Designing a minibinder against bacterial uracil-DNA glycosylase

This site on bacterial uracil-DNA glycosylase poses a mixed chemical problem: a strand offers backbone hydrogen bonds amid nonpolar side chains, while nearby helices also carry charges. A binder must make up for the water it displaces from the polar groups. All structures and binding outcomes here come from computation, not measurement.

Target sequence: MTTPLTWHDVLADEKQQPYFLNTLKTVAEERQSGITIYPPQKDVFNAFRFTELGDVKVVILGQDPYHGPGQAHGLAFSVRPGVAIPPSLLNMYKELEATIPGFTRPTHGYLESWARQGVLLLNTVLTVRAGQAHSHAQSGLGDLYR

Starting 70-residue binder: MIDARELWAAIREVAESGDSFSKPPPEASDGTPVVIVSAGDDRPPPGVSREEHERRKQAFLADLAEVLEQ

The predicted pose of the binder on its target:
């Protein structure tokens, strides 16, 4: 039994697709021109880093990252410690609290622990211009293949 | 090899359709189902009552809670 498959193995072909390359090029050009794009480049692929393919137990798909400063860090729905819990995540907490006996609603929205326990928190669009919700919506994963 | 590429294909299919609950979840290599949910899709599929749709959502929440307690 050899090494389990990783995201690197599965996404190698995807990274060569024109839609993927064009998206990366567009985002890089926007950053170079001085447009602030969230999340920071180092965080863009955090969903894949925090939850490896072989560890995935649940996938939760969001649309695009939060567009406010300091919010998006590469995990869908997640905000860093000290940032107010956004309405979408607050609603999810409320549903869990109502449904699961003993669930204690967190006082923060930082979901690193979910990701490390096997929850893939993936936005279908990985980047957004600061202050401009859905500004990269035409660049979503898989949209252009159709 | 089929489970890894099947998981990615299933993720893309849900991302494209927005339809989280109408198909059986893909299985990991050990046979365990992997639930894929689009957070924006709250509509029952055709032929599924609102009550059954809510039951499926509650099952997802239970699966999520189980993962978080491990």
């Amino acid at each position: 039994m050899t090494t389990p498959l990783t995201w690197h193995d599965v996404l190698a072909d995807e990274k060569q697709q024109p839609y993927f390359l064009n998206t990366l090029k567009t985002v890089a050009e926007e950053r170079q021109s001085g447009i602030t794009i969230y999340p920071p480049q180092k965080d863009v692929f955090n969903a894949f880093r925090f939850t490896e393919l072989g560890d995935v137990k649940v996938v939760i798909l969001g649309q695009d990252p939060y567009h406010g400063p300091g919010q998006a860090h590469g995990l869908a729905f997640s905000v860093r410690p000290g940032v107010a819990i956004p309405p979408s995540l607050l609603n999810m907490y409320k549903e869990l609290e109502a449904t699961i006996p003993g669930f204690t609603r967190p006082t923060h929205g930082y979901l690193e622990s979910w990701a490390r326990q096997g929850v893939l928190l993936l936005n279908t669009v990985l980047t957004v211009r600061a202050g401009q919700a859905h500004s990269h919506a035409q660049s979503g994963l898989g949209d252009l293949y159709r | 090899m089929i489970d890894a590429r099947e998981l990615w294909a299933a993720i893309r299919e849900v991302a494209e359709s927005g339809d989280s609950f109408s198909k059986p979840p893909p299985e990991a290599s050990d046979g365990t189902p992997v639930v894929i949910v689009s957070a924006g899709d709250d509509r029952p599929p055709p032929g599924v009552s609102r009550e059954e749709h809510e039951r499926r959502k509650q099952a997802f929440l239970a699966d999520l809670a189980e993962v978080l307690e491990q």

The binder meets the site with its two helices and its second strand. Each candidate is built on and compared with the reference, the best design so far.

With P33->K + S38->T + A39->V, the modelled interaction gets stronger, and this candidate becomes the reference. In the loop after the second strand, binder V39 keeps alanine's backbone hydrogen bond to target L61 and contact with F77, and also reaches I60 and M92. Binder positions 33 and 38 still only graze the target. Added nonpolar contact is a plausible cause, though no substitution is isolated.

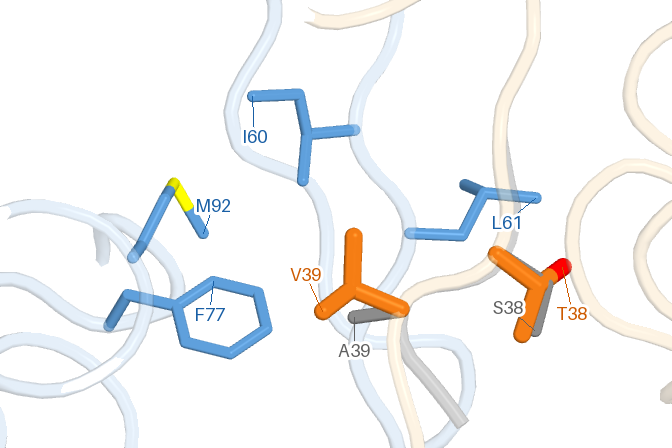
A39->V and S38->T near target I60, L61, F77 and M92, with old side chains gray, new ones orange and target residues blue. The close-ups each come from a single predicted structure, whose polar contacts are dashed; some don't hold up in repeat predictions, and the text doesn't count them.

S17->T leaves predicted binding about the same, and the reference stays. Neither side chain at this first-helix position makes lasting contact with the target.

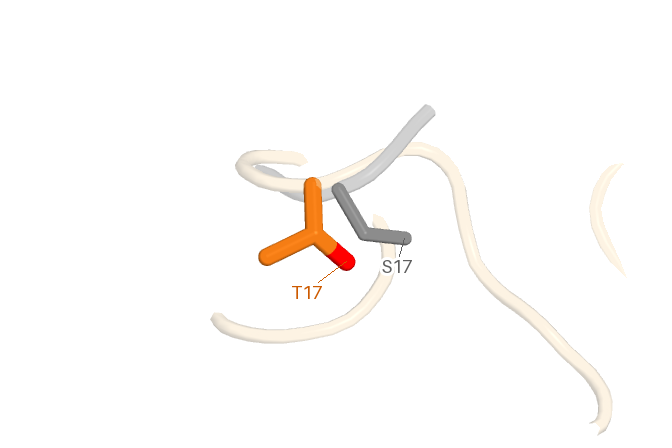
S17->T, with no target residue close enough to draw.

For W8->Y + V35->F, the predicted effect is neutral, and neither is kept. In the first helix, tyrosine retains tryptophan's contacts with target V10 and L11 but loses W7. On the binder strand, F35 keeps the backbone bond to target V59 but not to K57.

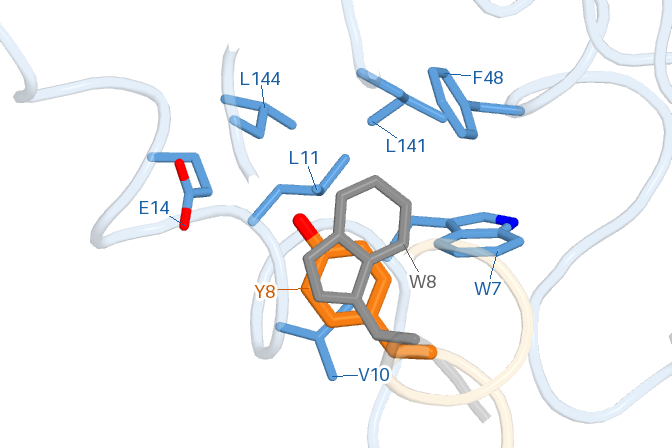
W8->Y among target W7, V10, L11, E14 and F48.

L7->I + R12->M makes little predicted difference and is set aside. Along the first helix, position 7 trades target V56 for L53, and position 12 trades target Y145 for L141 and G142. These exchanges may roughly cancel.

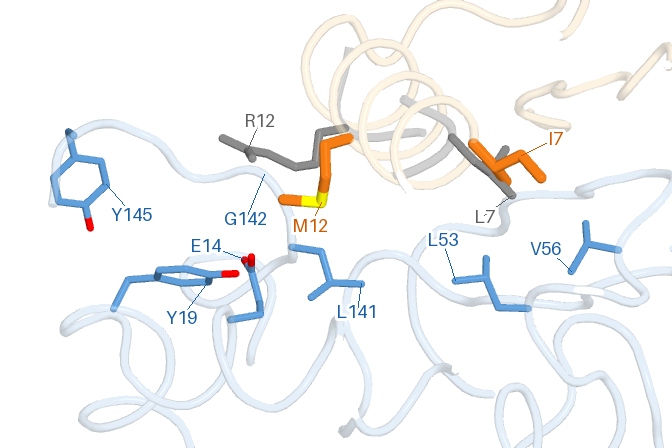
L7->I and R12->M near target L53, V56, L141, G142 and Y145.

The candidate V35->T + K57->R + A65->R is predicted to bind worse and is dropped. Binder T35 loses the backbone bond to target K57. In the second helix, R57 preserves the salt bridge to target E95 and R65 still meets target I100, but binder Q58 loses its hydrogen bond to target T99. A hydroxyl in the nonpolar strand environment may contribute, though the arginines could too.

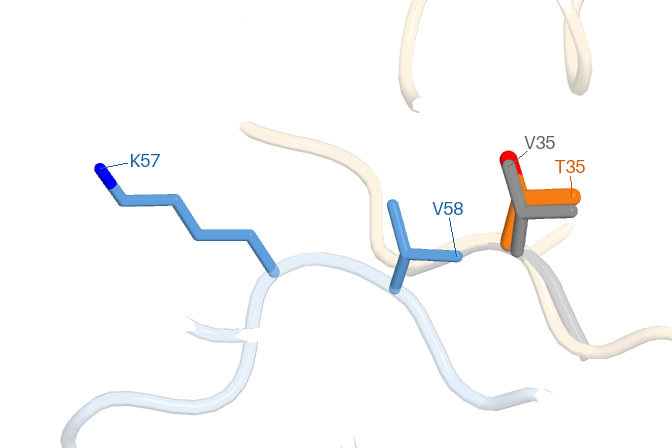
V35->T beside target K57 and V58.

V14->L + F60->S is predicted to diminish binding, so the reference stands. Binder position 14 still touches target L61, but serine in the second helix gives up phenylalanine's contact with target I60. Binder V39 also loses its backbone bond to target L61. Removing the ring may leave a gap beside the paired strands.

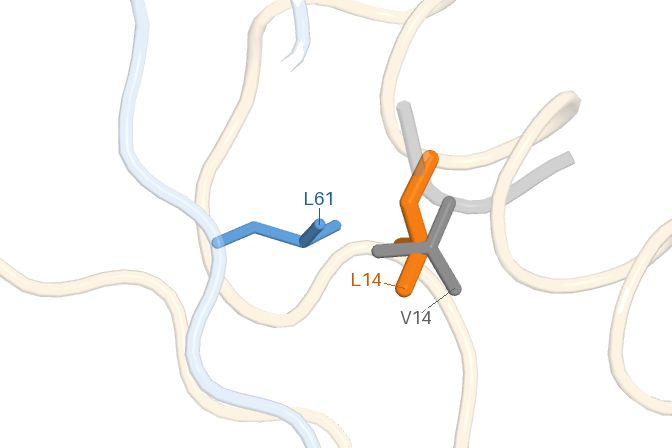
V14->L beside target L61.

With L68->R, the predicted effect is strongly negative, and leucine stays. Near the binder's end, L68 rests against target W114, whereas the arginine candidate cannot be placed reliably on the target. A charged group probably suits this aromatic surface poorly.

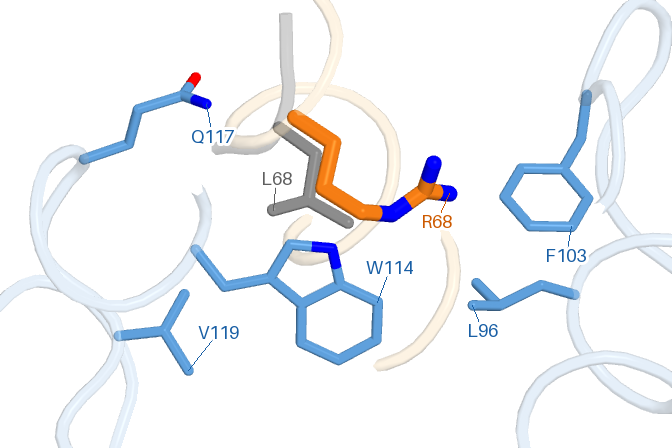
L68->R near target L96, F103, W114, Q117 and V119.

A4->M + I36->V + T38->Y leaves the modelled interaction essentially unchanged and is not adopted. Binder M4 exchanges target L5 for V10, binder V36 still meets target V59, and binder Y38 spreads over target L61, G62 and Q63. Losses elsewhere, between binder W8 and target V10 and between binder V39 and target M92, may offset the gains.

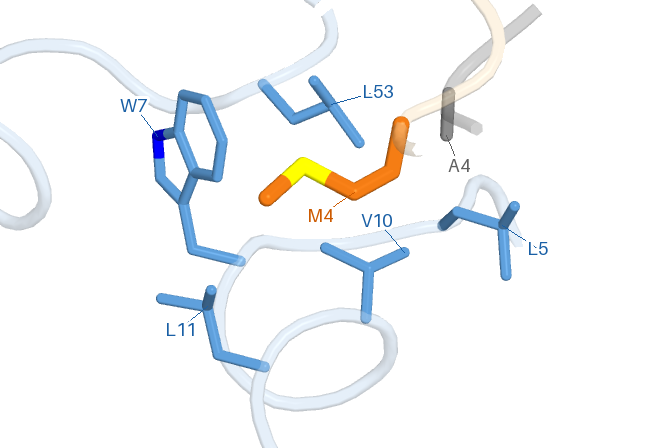
A4->M near target L5, W7, V10, L11 and L53.

E16->L + K33->L + L64->K is predicted to bind far worse and is discarded. No dependable bound arrangement emerges. In the reference, binder E16 and K33 only brush the target, while L64 in the second helix nestles among target I60, L96, W114 and V119. Burying lysine's charge there is the likeliest problem, although it is not tested alone.

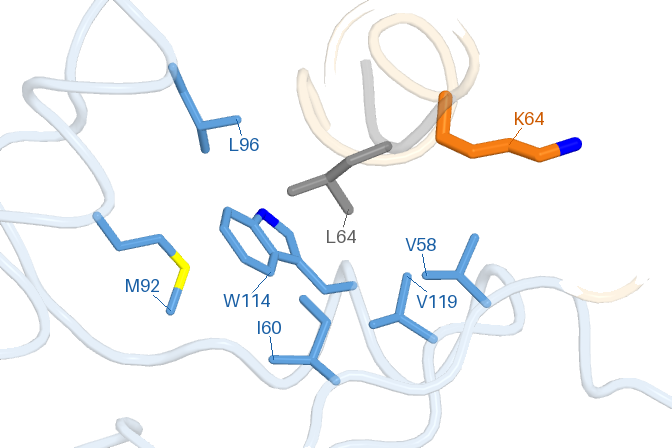
L64->K among target I60, L96, W114 and V119.

P26->L is predicted to boost binding greatly, giving a new reference. Neither residue at this first-strand position holds a contact with the target. Elsewhere, binder V34 gains target V56 and binder M1 leaves target G54. These shifts do not explain so large an effect; a change in the binder's own fold is one possibility.

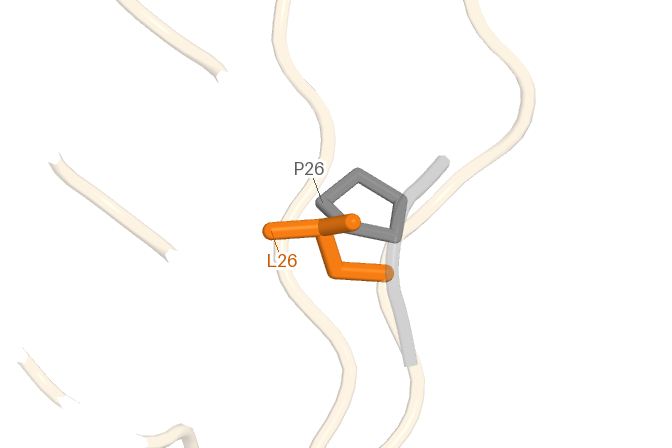
P26->L, with no target residue near enough to show.

After R5->A + V37->H, the modelled interaction gets weaker, and both are dropped. Alanine removes the first helix's salt bridge to target D13. Histidine keeps the strand's backbone bonds to target V59 and L61 but loses valine's contact with I60. Either loss could matter.

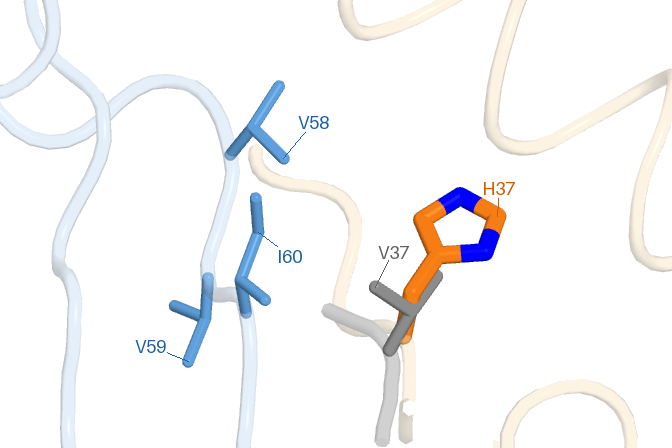
V37->H beside target V58, V59 and I60.

S17->T, now on the reference carrying L26, has no appreciable predicted effect and is not kept. The position still lacks a stable target contact, although neighbouring binder E16 now meets target G142.

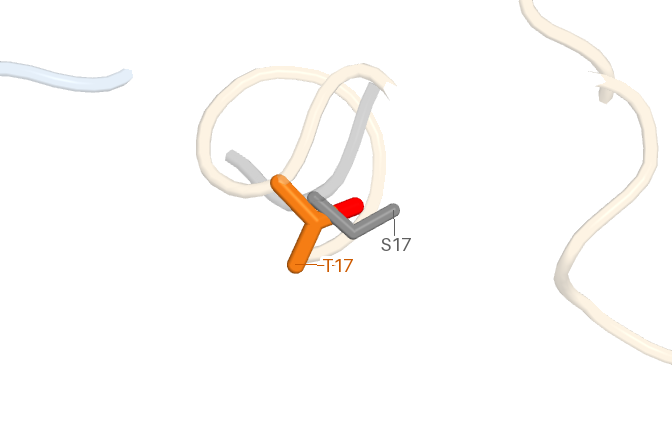
S17->T, with no target residue within drawing range.

The predicted effect of W8->L + V39->G + A62->R is negative, so the reference holds. Binder W8 lies against target W7, V10, L11, E14, F48 and L141 and hydrogen-bonds to E14; leucine merely skims W7. Glycine gives up target F77, while binder R62 settles against target I100. The smaller side chains at 8 and 39 probably leave nonpolar surface uncovered.

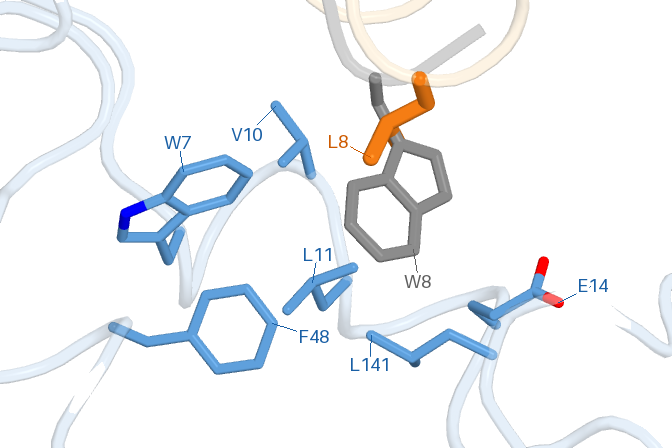
W8->L among target W7, V10, L11, E14, F48 and L141.

V14->F makes the modelled interaction much weaker and is rejected. Valine sits against target L61, but phenylalanine hardly engages it, and binder I11 loses that contact too. The ring may be too bulky to let the first helix seat closely.

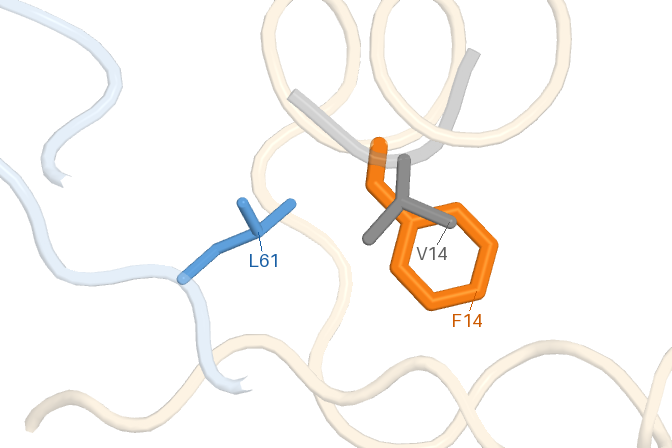
V14->F beside target L61.

S17->T + P24->M is predicted to bind better and becomes the reference. Neither position engages the target steadily, before or after. Binder I36 gains target L61 while binder V37 loses target I60, so contacts offer no clear explanation. Since S17->T alone is neutral on the same background, the gain likely depends on P24->M in the first strand.

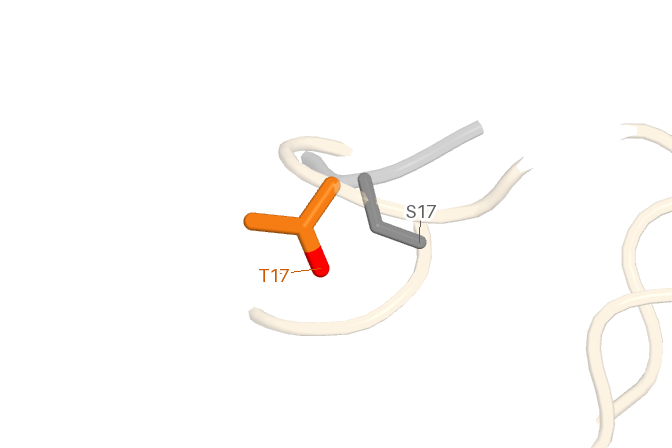
S17->T, with no target residue close enough to appear.

With V35->T + A65->T + L68->F, the modelled interaction gets far weaker, and none is retained. Binder T35 keeps its backbone bonds but loses valine's contact with target V58. Binder T65 still meets target I100, and binder F68 touches target Q117 as well as W114. Polarity at 35 or crowding at 68 could be responsible, but the substitutions cannot be separated.

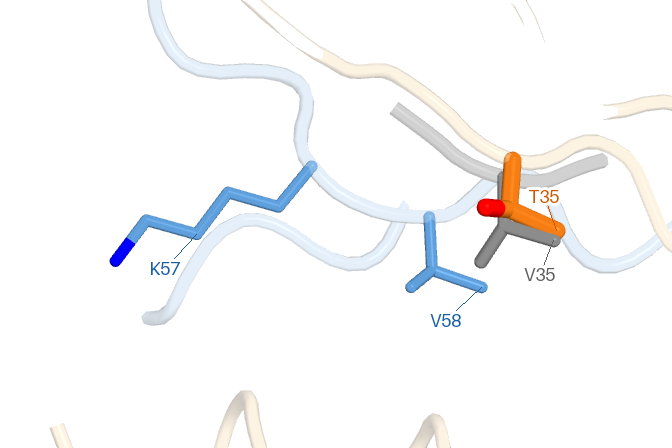
V35->T next to target K57 and V58.

L61->Y + A65->M + L68->H is predicted to diminish binding and is not carried forward. Binder Y61 adds target M92, binder M65 adds target L96 and F103, and binder H68 stays on target W114, while binder V39 loses target I60. The extra contacts may not repay the cost of placing polar groups against a nonpolar surface.

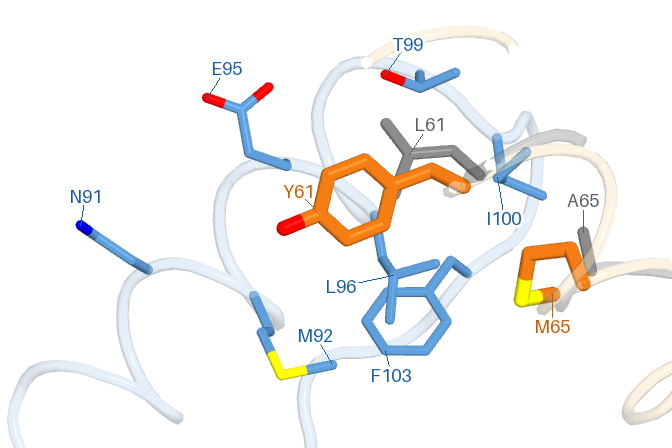
L61->Y and A65->M near target M92, E95, L96, I100 and F103.

The I11->R candidate is predicted to bind much worse, leaving the reference in place. Isoleucine in the first helix contacts target V59; arginine meets target L61 instead, and binder W8 loses target V10. These nonpolar strand residues presumably offer nothing to compensate a buried charge.

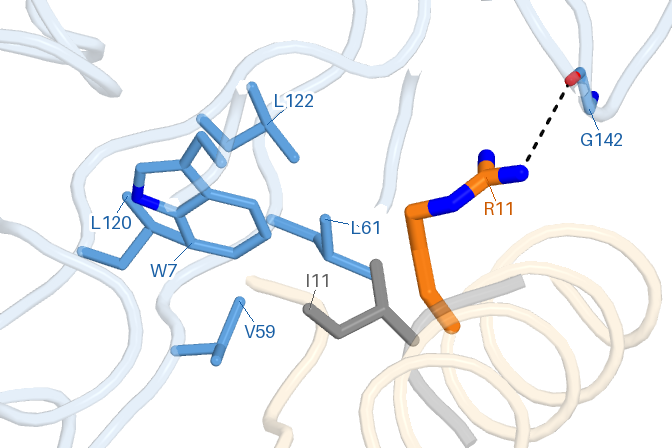
I11->R near target W7, V59, L61, L120 and L122.

The best design overall carries S17->T + P24->M + P26->L + P33->K + S38->T + A39->V. It is predicted to bind far better than the start, with a confidently modelled interface.

Final sequence: MIDARELWAAIREVAETGDSFSKMPLEASDGTKVVIVTVGDDRPPPGVSREEHERRKQAFLADLAEVLEQ

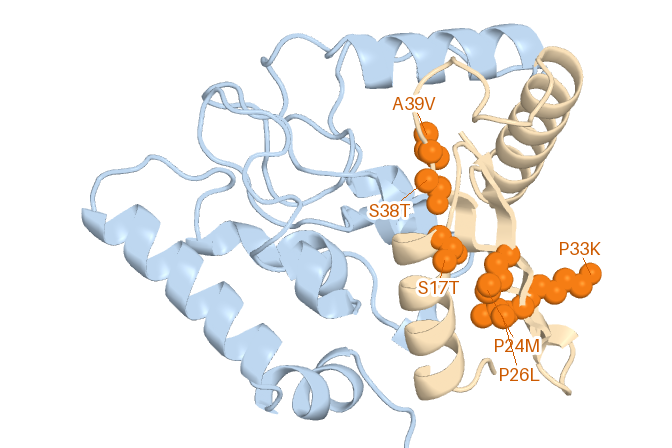
The final complex, with the target pale blue, the binder pale orange and side chains that differ from the start as orange spheres.

The predictions favor a binder that pairs its backbone at 35, 37 and 39 with target K57, V59 and L61, with valine at each of those binder positions. In the first helix, they favor a large aromatic at 8, a nonpolar side chain at 11 and a compact one at 14, with R5 and R12 facing target D13 and E14. Along and just beyond the second helix, binder F60, L61, L64 and L68 cover the surface around target I60, L96 and W114, flanked by a salt bridge from binder K57 to target E95. Away from the interface, the predictions favor leucine over proline at binder position 26, and probably methionine at 24.

They disfavor charge at binder positions 11 and 68, and likely 64, as well as an aromatic ring at 14. Less certainly, because the evidence comes from combined substitutions, they also disfavor polar side chains at 35 and 37 and much smaller ones at 8, 39 and 60.